# Mutations in a nanobody designed against a MoaF-related protein

A phenylalanine in a loop of the target, surrounded by hydrophobic nanobody side chains, was the most distinctive residue of the site. The target was a MoaF-related domain-containing protein from Algoriphagus, possibly a single domain of it. All structures and all effects on binding described here were computed, not measured.

Target sequence: MNDSQTLDENSVTYNYPDLGTVKVDFQDGLLTYEWTEGHFAGLKREGYPYQSKLIGDKIYMFTWLEKPHYSFVTVVLNLTQNTMQSSAILNPQTEEEMSLFHSGNIKSHTLKQ

Starting nanobody sequence: DVQLVESGGGLVNPGGSLRLSCAASGRTSNIVLIGWFRQAPGKEREFVVAIDRRGITDDAVSLEGRFTISRDNAKNTVYLQINSLRPEDTAVYYCASLNPYRDESTGLYGLKFYWGQGTLVTVSS

Structure prediction before any mutation:
């Protein structure tokens, strides 16, 4: 069973209700994301080393540390249902540490199914 | 909840500068991100610039660095410095914050926007 899968040379676009739409691009072991719809449309952050894994049939997980913002983010993509879940730890090991969960829908992707 | 109040808008000549203020009150201690947005007549509201709790800023690439955000934590106030003003910068400028909220159905936390009422900036043509 193959437990790991690179996402390099692919992209995924997903929508968070009430926050907006994000496009994530994977290239050379790094991810870049841009908000393409919603209040933050035009905000882009880039150059984050990431890890990814195929964790079930058409279910991908990827994770990264957003260093200057001090956030640790994990996303799970379900390509069969076109859903996503995200978990973020903000400001870990400080008094402002918090855990956030969001759910959303995949709008498009280039990943093989 | 958080209340945000913008001030400092007005009429300015092209090439001029303006500083807007956003005073935050209420539950300000858990603001994740606070920033500025604008809506020109007949256009959608667009992102301008934001600052997080660590002082890291993000701005819209299309604005060419003419917009600078700063923060005074003691006063719970953020500022928008707008330089080299152009007629296309005419808009209502809004302050907004992202704050945690608890989803009652799951007990988990997400993020929610809180918005000010806006302040009008008019650049003469």
């Amino acid at each position: 069973m193959n437990d790991s899968q690179t996402l390099d040379e692919n992209s995924v676009t997903y929508n968070y209700p009430d926050l907006g739409t994000v496009k994530v691009d994977f290239q050379d072991g790094l991810l870049t994301y841009e908000w393409t719809e919603g209040h933050f449309a035009g905000l882009k952050r880039e150059g984050y080393p990431y890890q990814s894994k195929l964790i079930g049939d058409k279910i991908y997980m990827f994770t990264w540390l957003e260093k200057p913002h001090y956030s640790f983010v994990t996303v799970v993509l379900n390509l069969t249902q076109n859903t996503m879940q995200s978990s973020a730890i903000l400001n870990p090991q400080t008094e402002e540490e918090m855990s956030l969960f969001h759910s959303g829908n995949i709008k498009s992707h280039t990943l093989k199914q | 909840d958080v209340q945000l109040v913008e001030s400092g808008g007005g009429l300015v000549n092209p090439g001029g500068s303006l500083r807007l203020s956003c005073a935050a009150s209420g539950r300000t201690s858990n603001i994740v991100l606070i920033g500025w947005f604008r809506q020109a007549p007949g256009k959608e509201r667009e992102f301008v610039v934001a600052i997080d709790r660590r002082g890291i800023t993000d701005d819209a690439v299309s604005l060419e660095g003419r917009f600078t955000i700063s923060r005074d934590n003691a006063k719970n106030t953020v500022y928008l410095q707008i330089n080299s003003l152009r007629p296309e910068d005419t808009a209502v400028y809004y302050c907004a914050s992202l704050n945690p909220y608890r989803d009652e159905s799951t007990g988990l936390y997400g993020l929610k926007f809180y918005w000010g009422q806006g302040t009008l900036v008019t650049v003469s043509s």

Residues are numbered sequentially along each chain, not by an antibody scheme. The phenylalanine, target Phe40, and its neighbor His39 met the nanobody's framework and CDR3, with CDR1 also reaching Phe40. CDR3 ran alongside the target strand from Met98 to His102, while CDR2 faced target Arg45, Glu96 and the helical residues Pro68 and His69.

Each design was made from, and compared with, the best one so far, called the reference. All mutations were in the nanobody.

## 1. Leu111Gly

The predicted outcome of Leu111Gly was a loss of affinity. This CDR3 leucine had rested against target Leu100 and His102. Glycine kept the backbone hydrogen bond to His102 but gave up the side-chain packing, a likely cost in this background. The starting nanobody remained the reference.

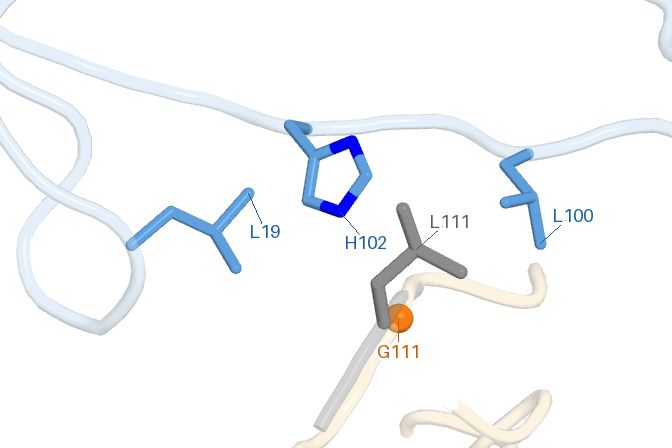
Leu111Gly near target Leu19, Leu100 and His102, with the old side chain in gray, the new in orange and target residues in blue. The close-ups each come from a single predicted structure, whose polar contacts are dashed; the discussion ignores those that don't recur across predictions.

## 2. Arg53Lys, Leu98Ile and Phe113Trp

When Arg53Lys, Leu98Ile and Phe113Trp were set against the reference, the advantage in predicted binding went to the reference. Lys53 in CDR2 preserved the salt bridge to target Glu96, and Ile98 in CDR3 still met target Phe40. The bulkier Trp113, also in CDR3, kept target His39 and Phe40 but lost Leu19. Nanobody Arg54 also left target His69. No single cause could be isolated.

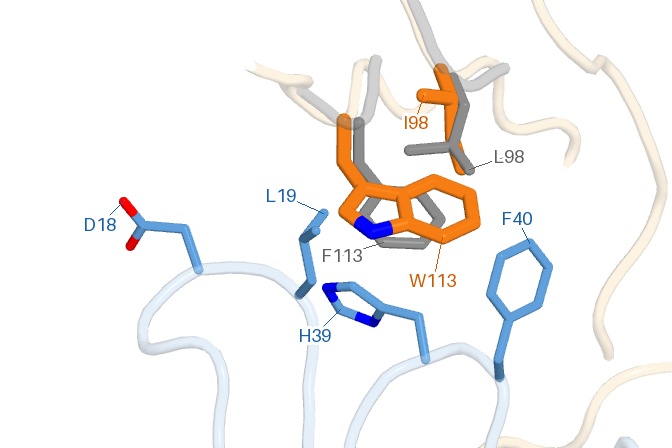
Phe113Trp and Leu98Ile near target Leu19, His39 and Phe40.

## 3. Tyr109Asp

The Tyr109Asp mutant looked like a large step backward in predicted binding. Tyr109 in CDR3 had formed a backbone-to-backbone hydrogen bond with target Phe101, whereas the mutant could not be placed reliably on the target. Aspartate can make the same backbone bond, so the aromatic ring may have supported the loop's shape, or a charge may have been unwelcome beside this largely hydrophobic strand.

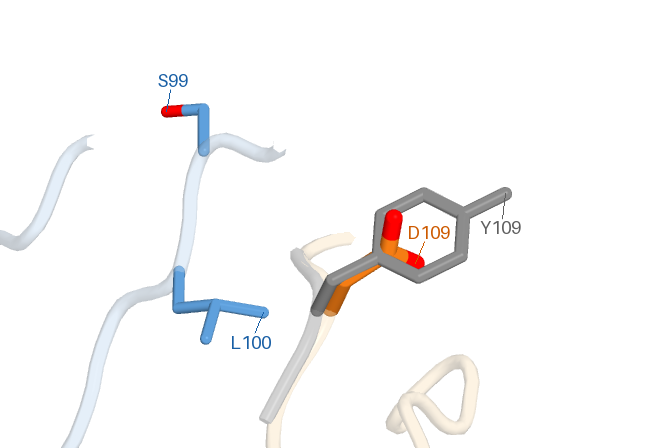
Tyr109Asp near target Ser99 and Leu100.

## 4. Leu33Phe, Leu98Asn and Phe113Leu

For modelled binding, the combination of Leu33Phe, Leu98Asn and Phe113Leu was very harmful. All three original side chains, from CDR1 and CDR3, had contacted target Phe40. Enlarging one, making another polar and shrinking the third may have disrupted the hydrophobic enclosure of that ring, but no dependable complex was obtained to show it.

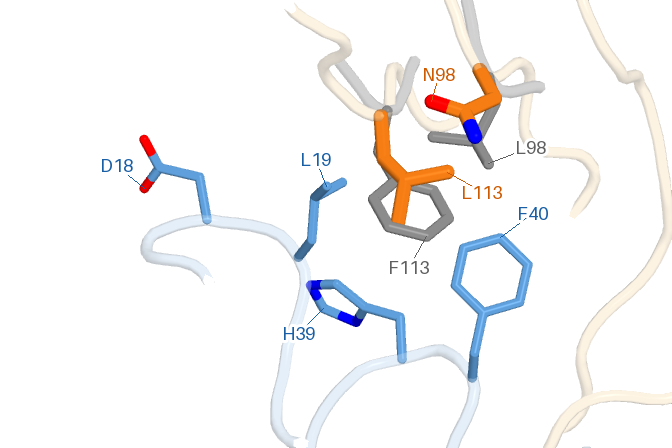
Phe113Leu and Leu98Asn near target Leu19, His39 and Phe40.

## 5. Val32Ile, Asp52Ser and Arg53Phe

Together, Val32Ile, Asp52Ser and Arg53Phe were predicted to be affinity-reducing. Ile32 in CDR1 kept target Leu90 but lost Met98. In CDR2, Ser52 gave up the hydrogen bond to target His69, and Phe53 lay against target Asn91 and Glu96 without the charge needed for the former salt bridge. The missing polar bonds were a plausible cause, though their effects were not separated.

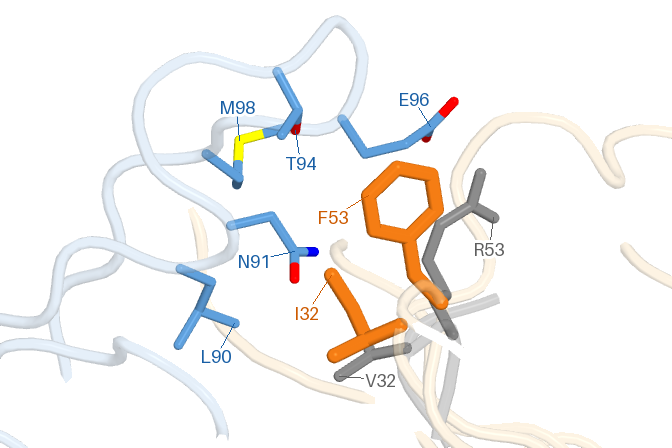
Arg53Phe and Val32Ile near target Leu90, Asn91, Glu96 and Met98.

## 6. Asp52Ile, Tyr109Thr and Phe113Val

In the model, Asp52Ile, Tyr109Thr and Phe113Val appeared to leave the nanobody far worse at binding. Its position on the target became uncertain, so new contacts could not be assessed. Isoleucine could not supply the side-chain hydrogen bond to target His69, and CDR3 lost aromatic rings at both 109 and 113. Which change mattered most was unresolved.

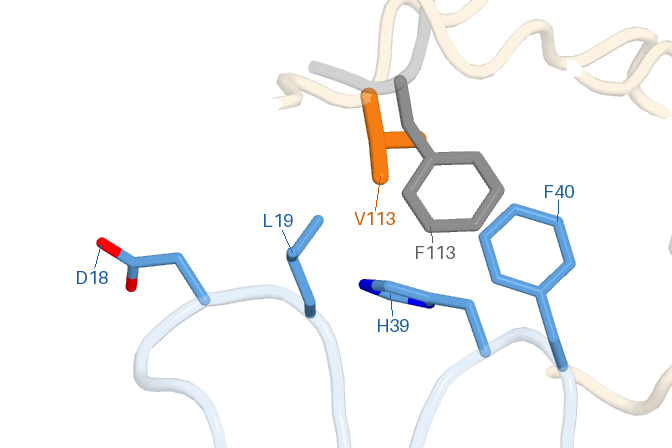
Phe113Val near target Leu19, His39 and Phe40.

## 7. Leu111Phe

For Leu111Phe, the prediction was a large loss of affinity. Leucine had fitted against target Leu100 and His102, but phenylalanine yielded no credible binding arrangement. Because both are hydrophobic, the likelier problem was a rigid ring too large for the space next to the backbone bond with His102.

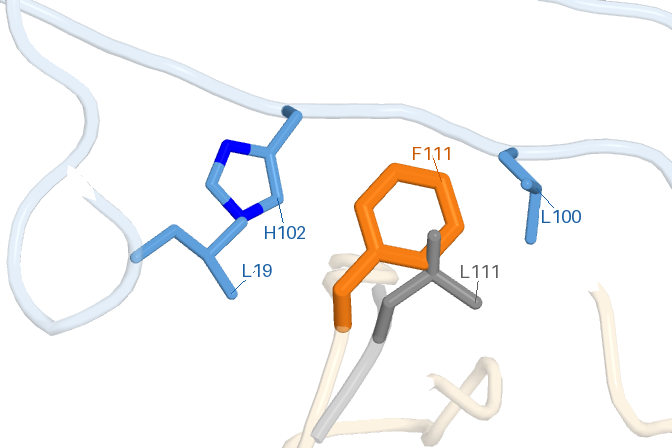
Leu111Phe near target Leu19, Leu100 and His102.

## 8. Gly110Val

Between Gly110Val and the reference, predicted binding favored the variant. This CDR3 glycine had only grazed target Leu100, Phe101 and His102. Valine set a side chain against His102, and neighboring nanobody Leu111 gained contact with target Leu19. The branched residue probably filled unused space and may also have stiffened the loop. This design became the reference.

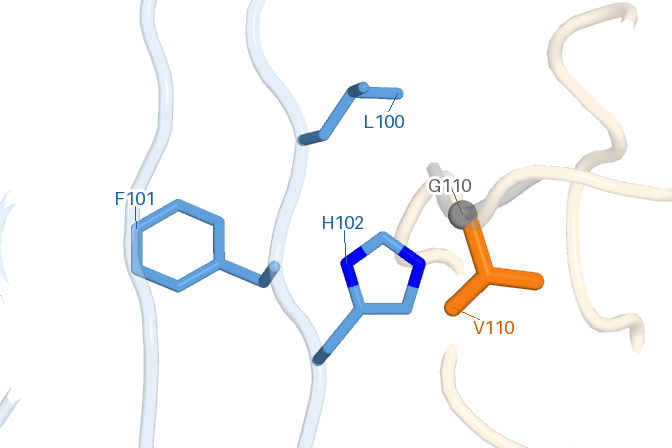
Gly110Val near target Leu100, Phe101 and His102.

## 9. Leu33Ser, Asp58Leu and Leu111Val

The mutant with Leu33Ser, Asp58Leu and Leu111Val looked like a major setback in modelled affinity. Ser33 no longer reached target Phe40. Leu58 in CDR2 lay against target Leu43 and Arg45 but could not form the salt bridge, and Val111 lost target Leu19. Nanobody contacts with target Pro68, Tyr70 and Leu90 also disappeared. New hydrogen bonds from nanobody Arg54 to target His69 and Asn91 evidently did not compensate.

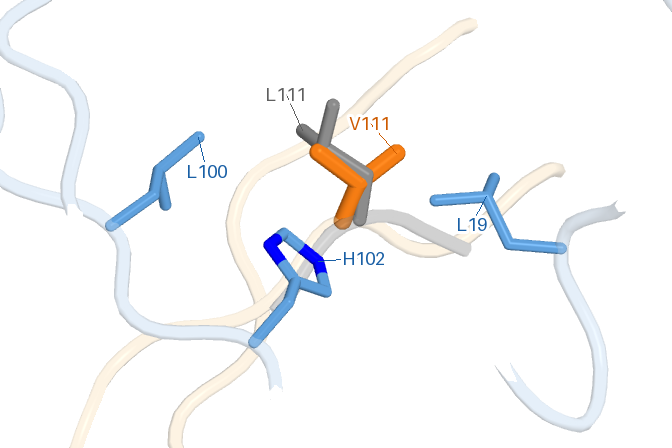
Leu111Val near target Leu19, Leu100 and His102.

## 10. Leu108His, Leu111Gly and Phe113Leu

For predicted binding, Leu108His, Leu111Gly and Phe113Leu were jointly beneficial. His108 in CDR3 still contacted target Phe101, and Leu113 retained target Leu19, His39 and Phe40. Gly111 kept only its backbone bond to target His102, while nanobody Leu98 lost target Phe40. These contacts did not explain the gain.

Leu111Gly had been unfavorable alone in design 1, so its cost was either outweighed here or altered by its new neighbors, including Val110. All three mutations entered the reference.

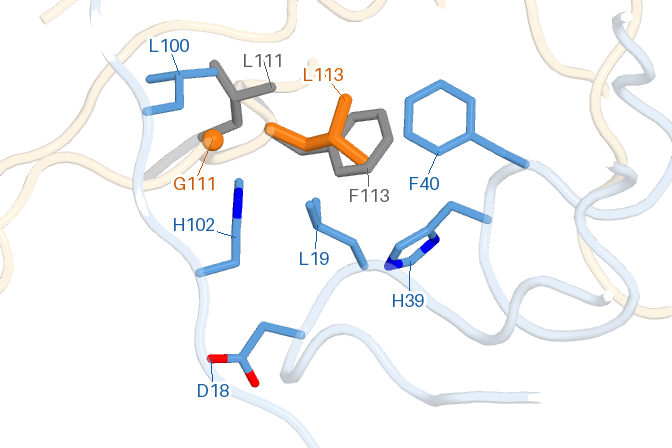
Phe113Leu and Leu111Gly near target Leu19, His39, Phe40, Leu100 and His102.

## 11. Asp58Ser

Asp58Ser was computed to be an affinity-reducing change. Serine stayed against target Leu43 but replaced the salt bridge to target Arg45 with a hydrogen bond. A neutral hydroxyl thus seemed an inadequate substitute for a carboxylate opposite this arginine, consistent with design 9, which also removed the charge. Asp58 was retained.

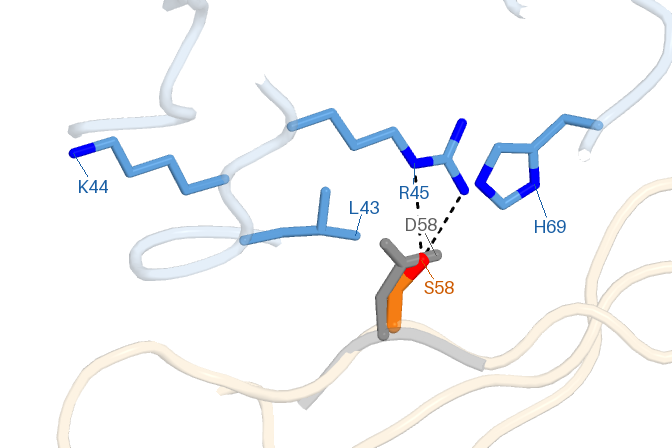
Asp58Ser near target Leu43, Lys44, Arg45 and His69.

## 12. Ile56Val

In the model, Ile56Val left the nanobody about as good at binding as before. Both residues at this CDR2 position leaned against target Pro68 and His69, suggesting that isoleucine's extra carbon added little. The reference was unchanged.

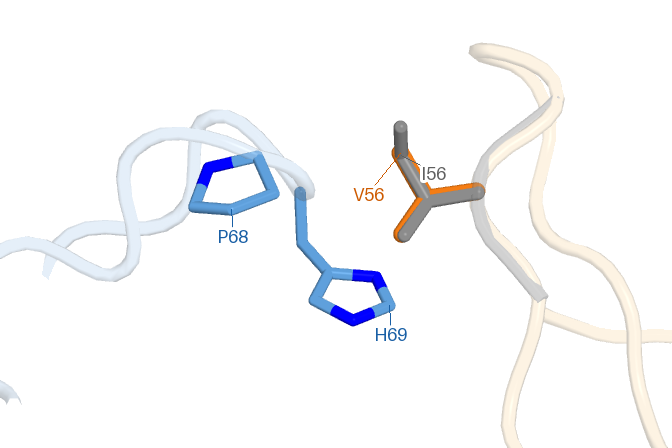
Ile56Val near target Pro68 and His69.

## 13. Ile31Thr

Ile31Thr gave essentially no change in predicted affinity. Isoleucine at this CDR1 position had only brushed target Met98, and threonine made no persistent contact, so there was apparently little to lose. The mutation was not adopted from this design.

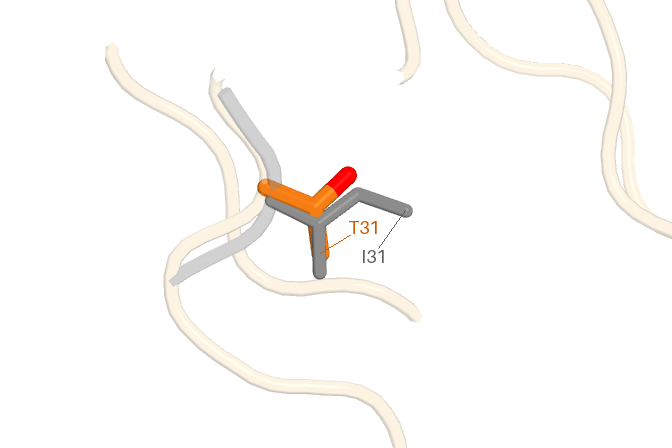
Ile31Thr, with no target residue close enough to be drawn.

## 14. Leu113Val

Leu113Val and the reference were roughly tied in predicted binding. The shorter valine lost target Leu19 but kept His39 and Phe40. Nanobody Leu98 regained target Phe40, framework Phe47 exchanged its Phe40 contact for target Gly42, and framework Trp115 formed a hydrogen bond to target His39. These adjustments may have offset the loss. Leu113 stayed in the reference.

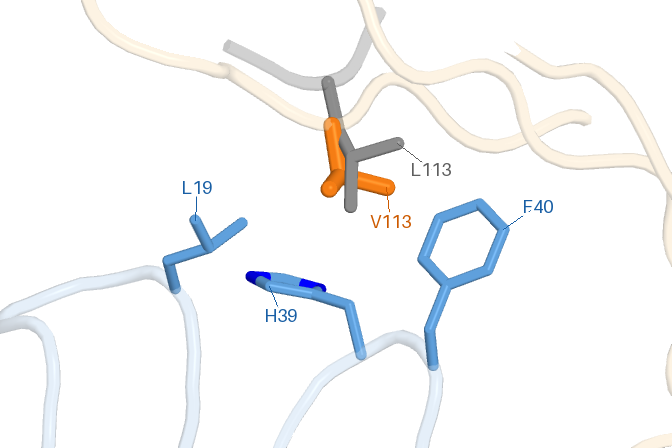
Leu113Val near target Leu19, His39 and Phe40.

## 15. Ile31Thr, Ile56Val and Asp59His

The mutant carrying Ile31Thr, Ile56Val and Asp59His looked like an improvement in predicted affinity. Thr31 made no lasting contact, Val56 kept target Pro68 and His69, and His59 in CDR2 only skimmed target Gly42, as aspartate had. The contacts therefore offered no explanation.

Because the first two mutations had each been neutral on this same reference, the result pointed to Asp59His or to a joint effect, although Asp59His was never tested alone. All three were carried forward.

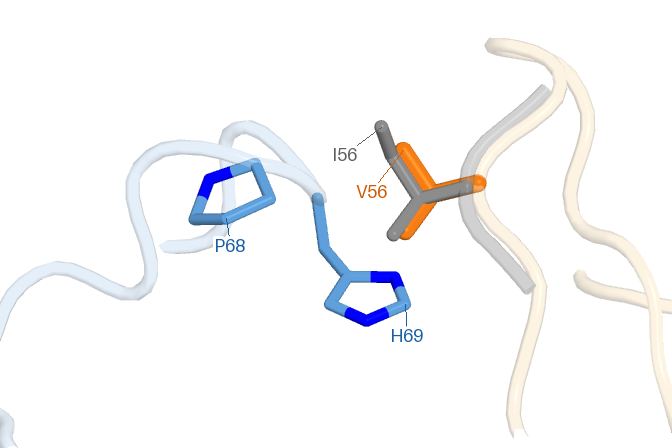
Ile56Val near target Pro68 and His69.

## 16. Thr31Ser, Val32Pro and Asp58Lys

Thr31Ser, Val32Pro and Asp58Lys together were severely harmful to computed binding. Position 31 remained out of contact, and Pro32 traded target Leu90 for Glu96 while keeping Met98. Lys58 lost the salt bridge to target Arg45 and a hydrogen bond that the reference's Asp58 made to target His69. Contacts between nanobody Leu33 and target Phe40, and between CDR2 and target Pro68 and Tyr70, also vanished. Repulsion from Arg45 was a plausible contributor, as was proline's constraint on CDR1.

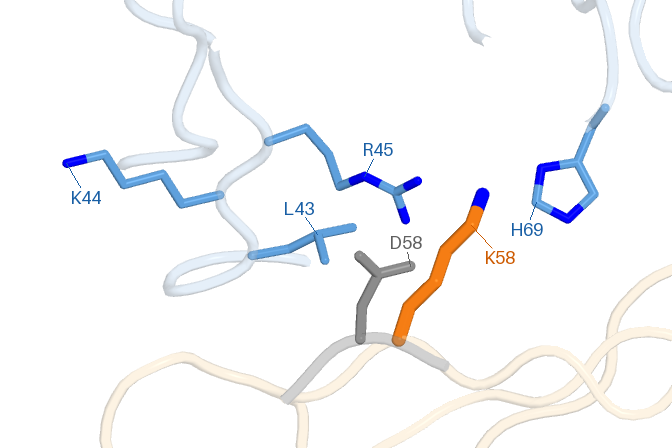
Asp58Lys near target Leu43, Lys44, Arg45 and His69.

## 17. Asn30Ser, Asp52Gly and Tyr109Gly

The variant combining Asn30Ser, Asp52Gly and Tyr109Gly was predicted to be strongly affinity-reducing. Position 30 in CDR1 stayed at the fringe of target Met98. Gly52 lost the hydrogen bond to target His69, and nanobody Arg54 and Leu33 lost target His69 and Phe40, respectively. Gly109 preserved the backbone bond to target Phe101, so that bond alone did not sustain predicted affinity. The added glycines may have loosened both loops.

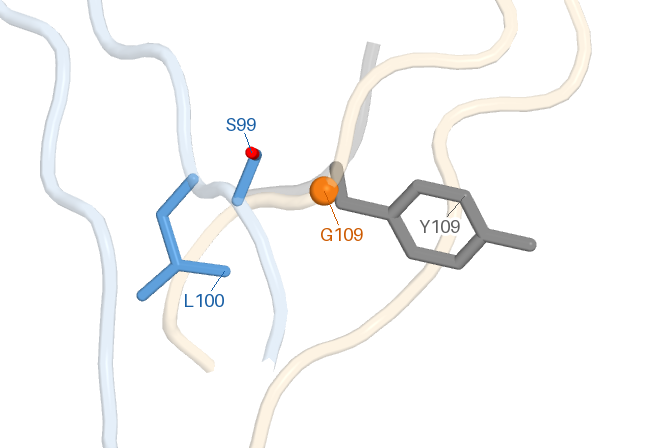
Tyr109Gly near target Ser99 and Leu100.

## The resulting nanobody

Design 15 was the best overall, with far better predicted binding than the start and a confidently modelled interface. It carried Ile31Thr, Ile56Val, Asp59His, Leu108His, Gly110Val, Leu111Gly and Phe113Leu.

Final sequence: DVQLVESGGGLVNPGGSLRLSCAASGRTSNTVLIGWFRQAPGKEREFVVAIDRRGVTDHAVSLEGRFTISRDNAKNTVYLQINSLRPEDTAVYYCASLNPYRDESTGHYVGKLYWGQGTLVTVSS

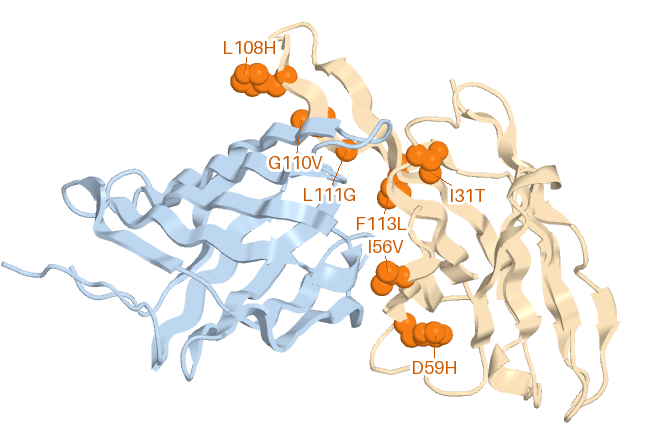
The final complex, with the target in pale blue, the nanobody in pale orange and side chains that differ from the start as orange spheres.

## What the predictions favored

Around target His39 and Phe40, the predictions favored hydrophobic cover from nanobody Leu33, Phe37, Phe47, Trp115 and position 113, where leucine or valine sufficed in the later background. Nanobody Val32 covered target Leu90 and Met98, and either isoleucine or valine at 56 suited target Pro68 and His69.

Along target Phe101 and His102, the preferred arrangement combined backbone hydrogen bonds from nanobody 109 and 111 with tyrosine at 109 and valine at 110. Glycine at 111 appeared in a favorable design only alongside other CDR3 changes. The histidines at 59 and 108 came with gains but were never isolated.

In CDR2, the predictions favored aspartate at 58 opposite target Arg45. Aspartate at 52 facing target His69 and a positive residue at 53 facing target Glu96 also seemed worth keeping, though that evidence came only from combined mutations. The changes to avoid were removing the negative charge at 58, replacing Tyr109 with a small or acidic residue, placing phenylalanine at 111 and, less certainly, putting polar side chains against target Phe40.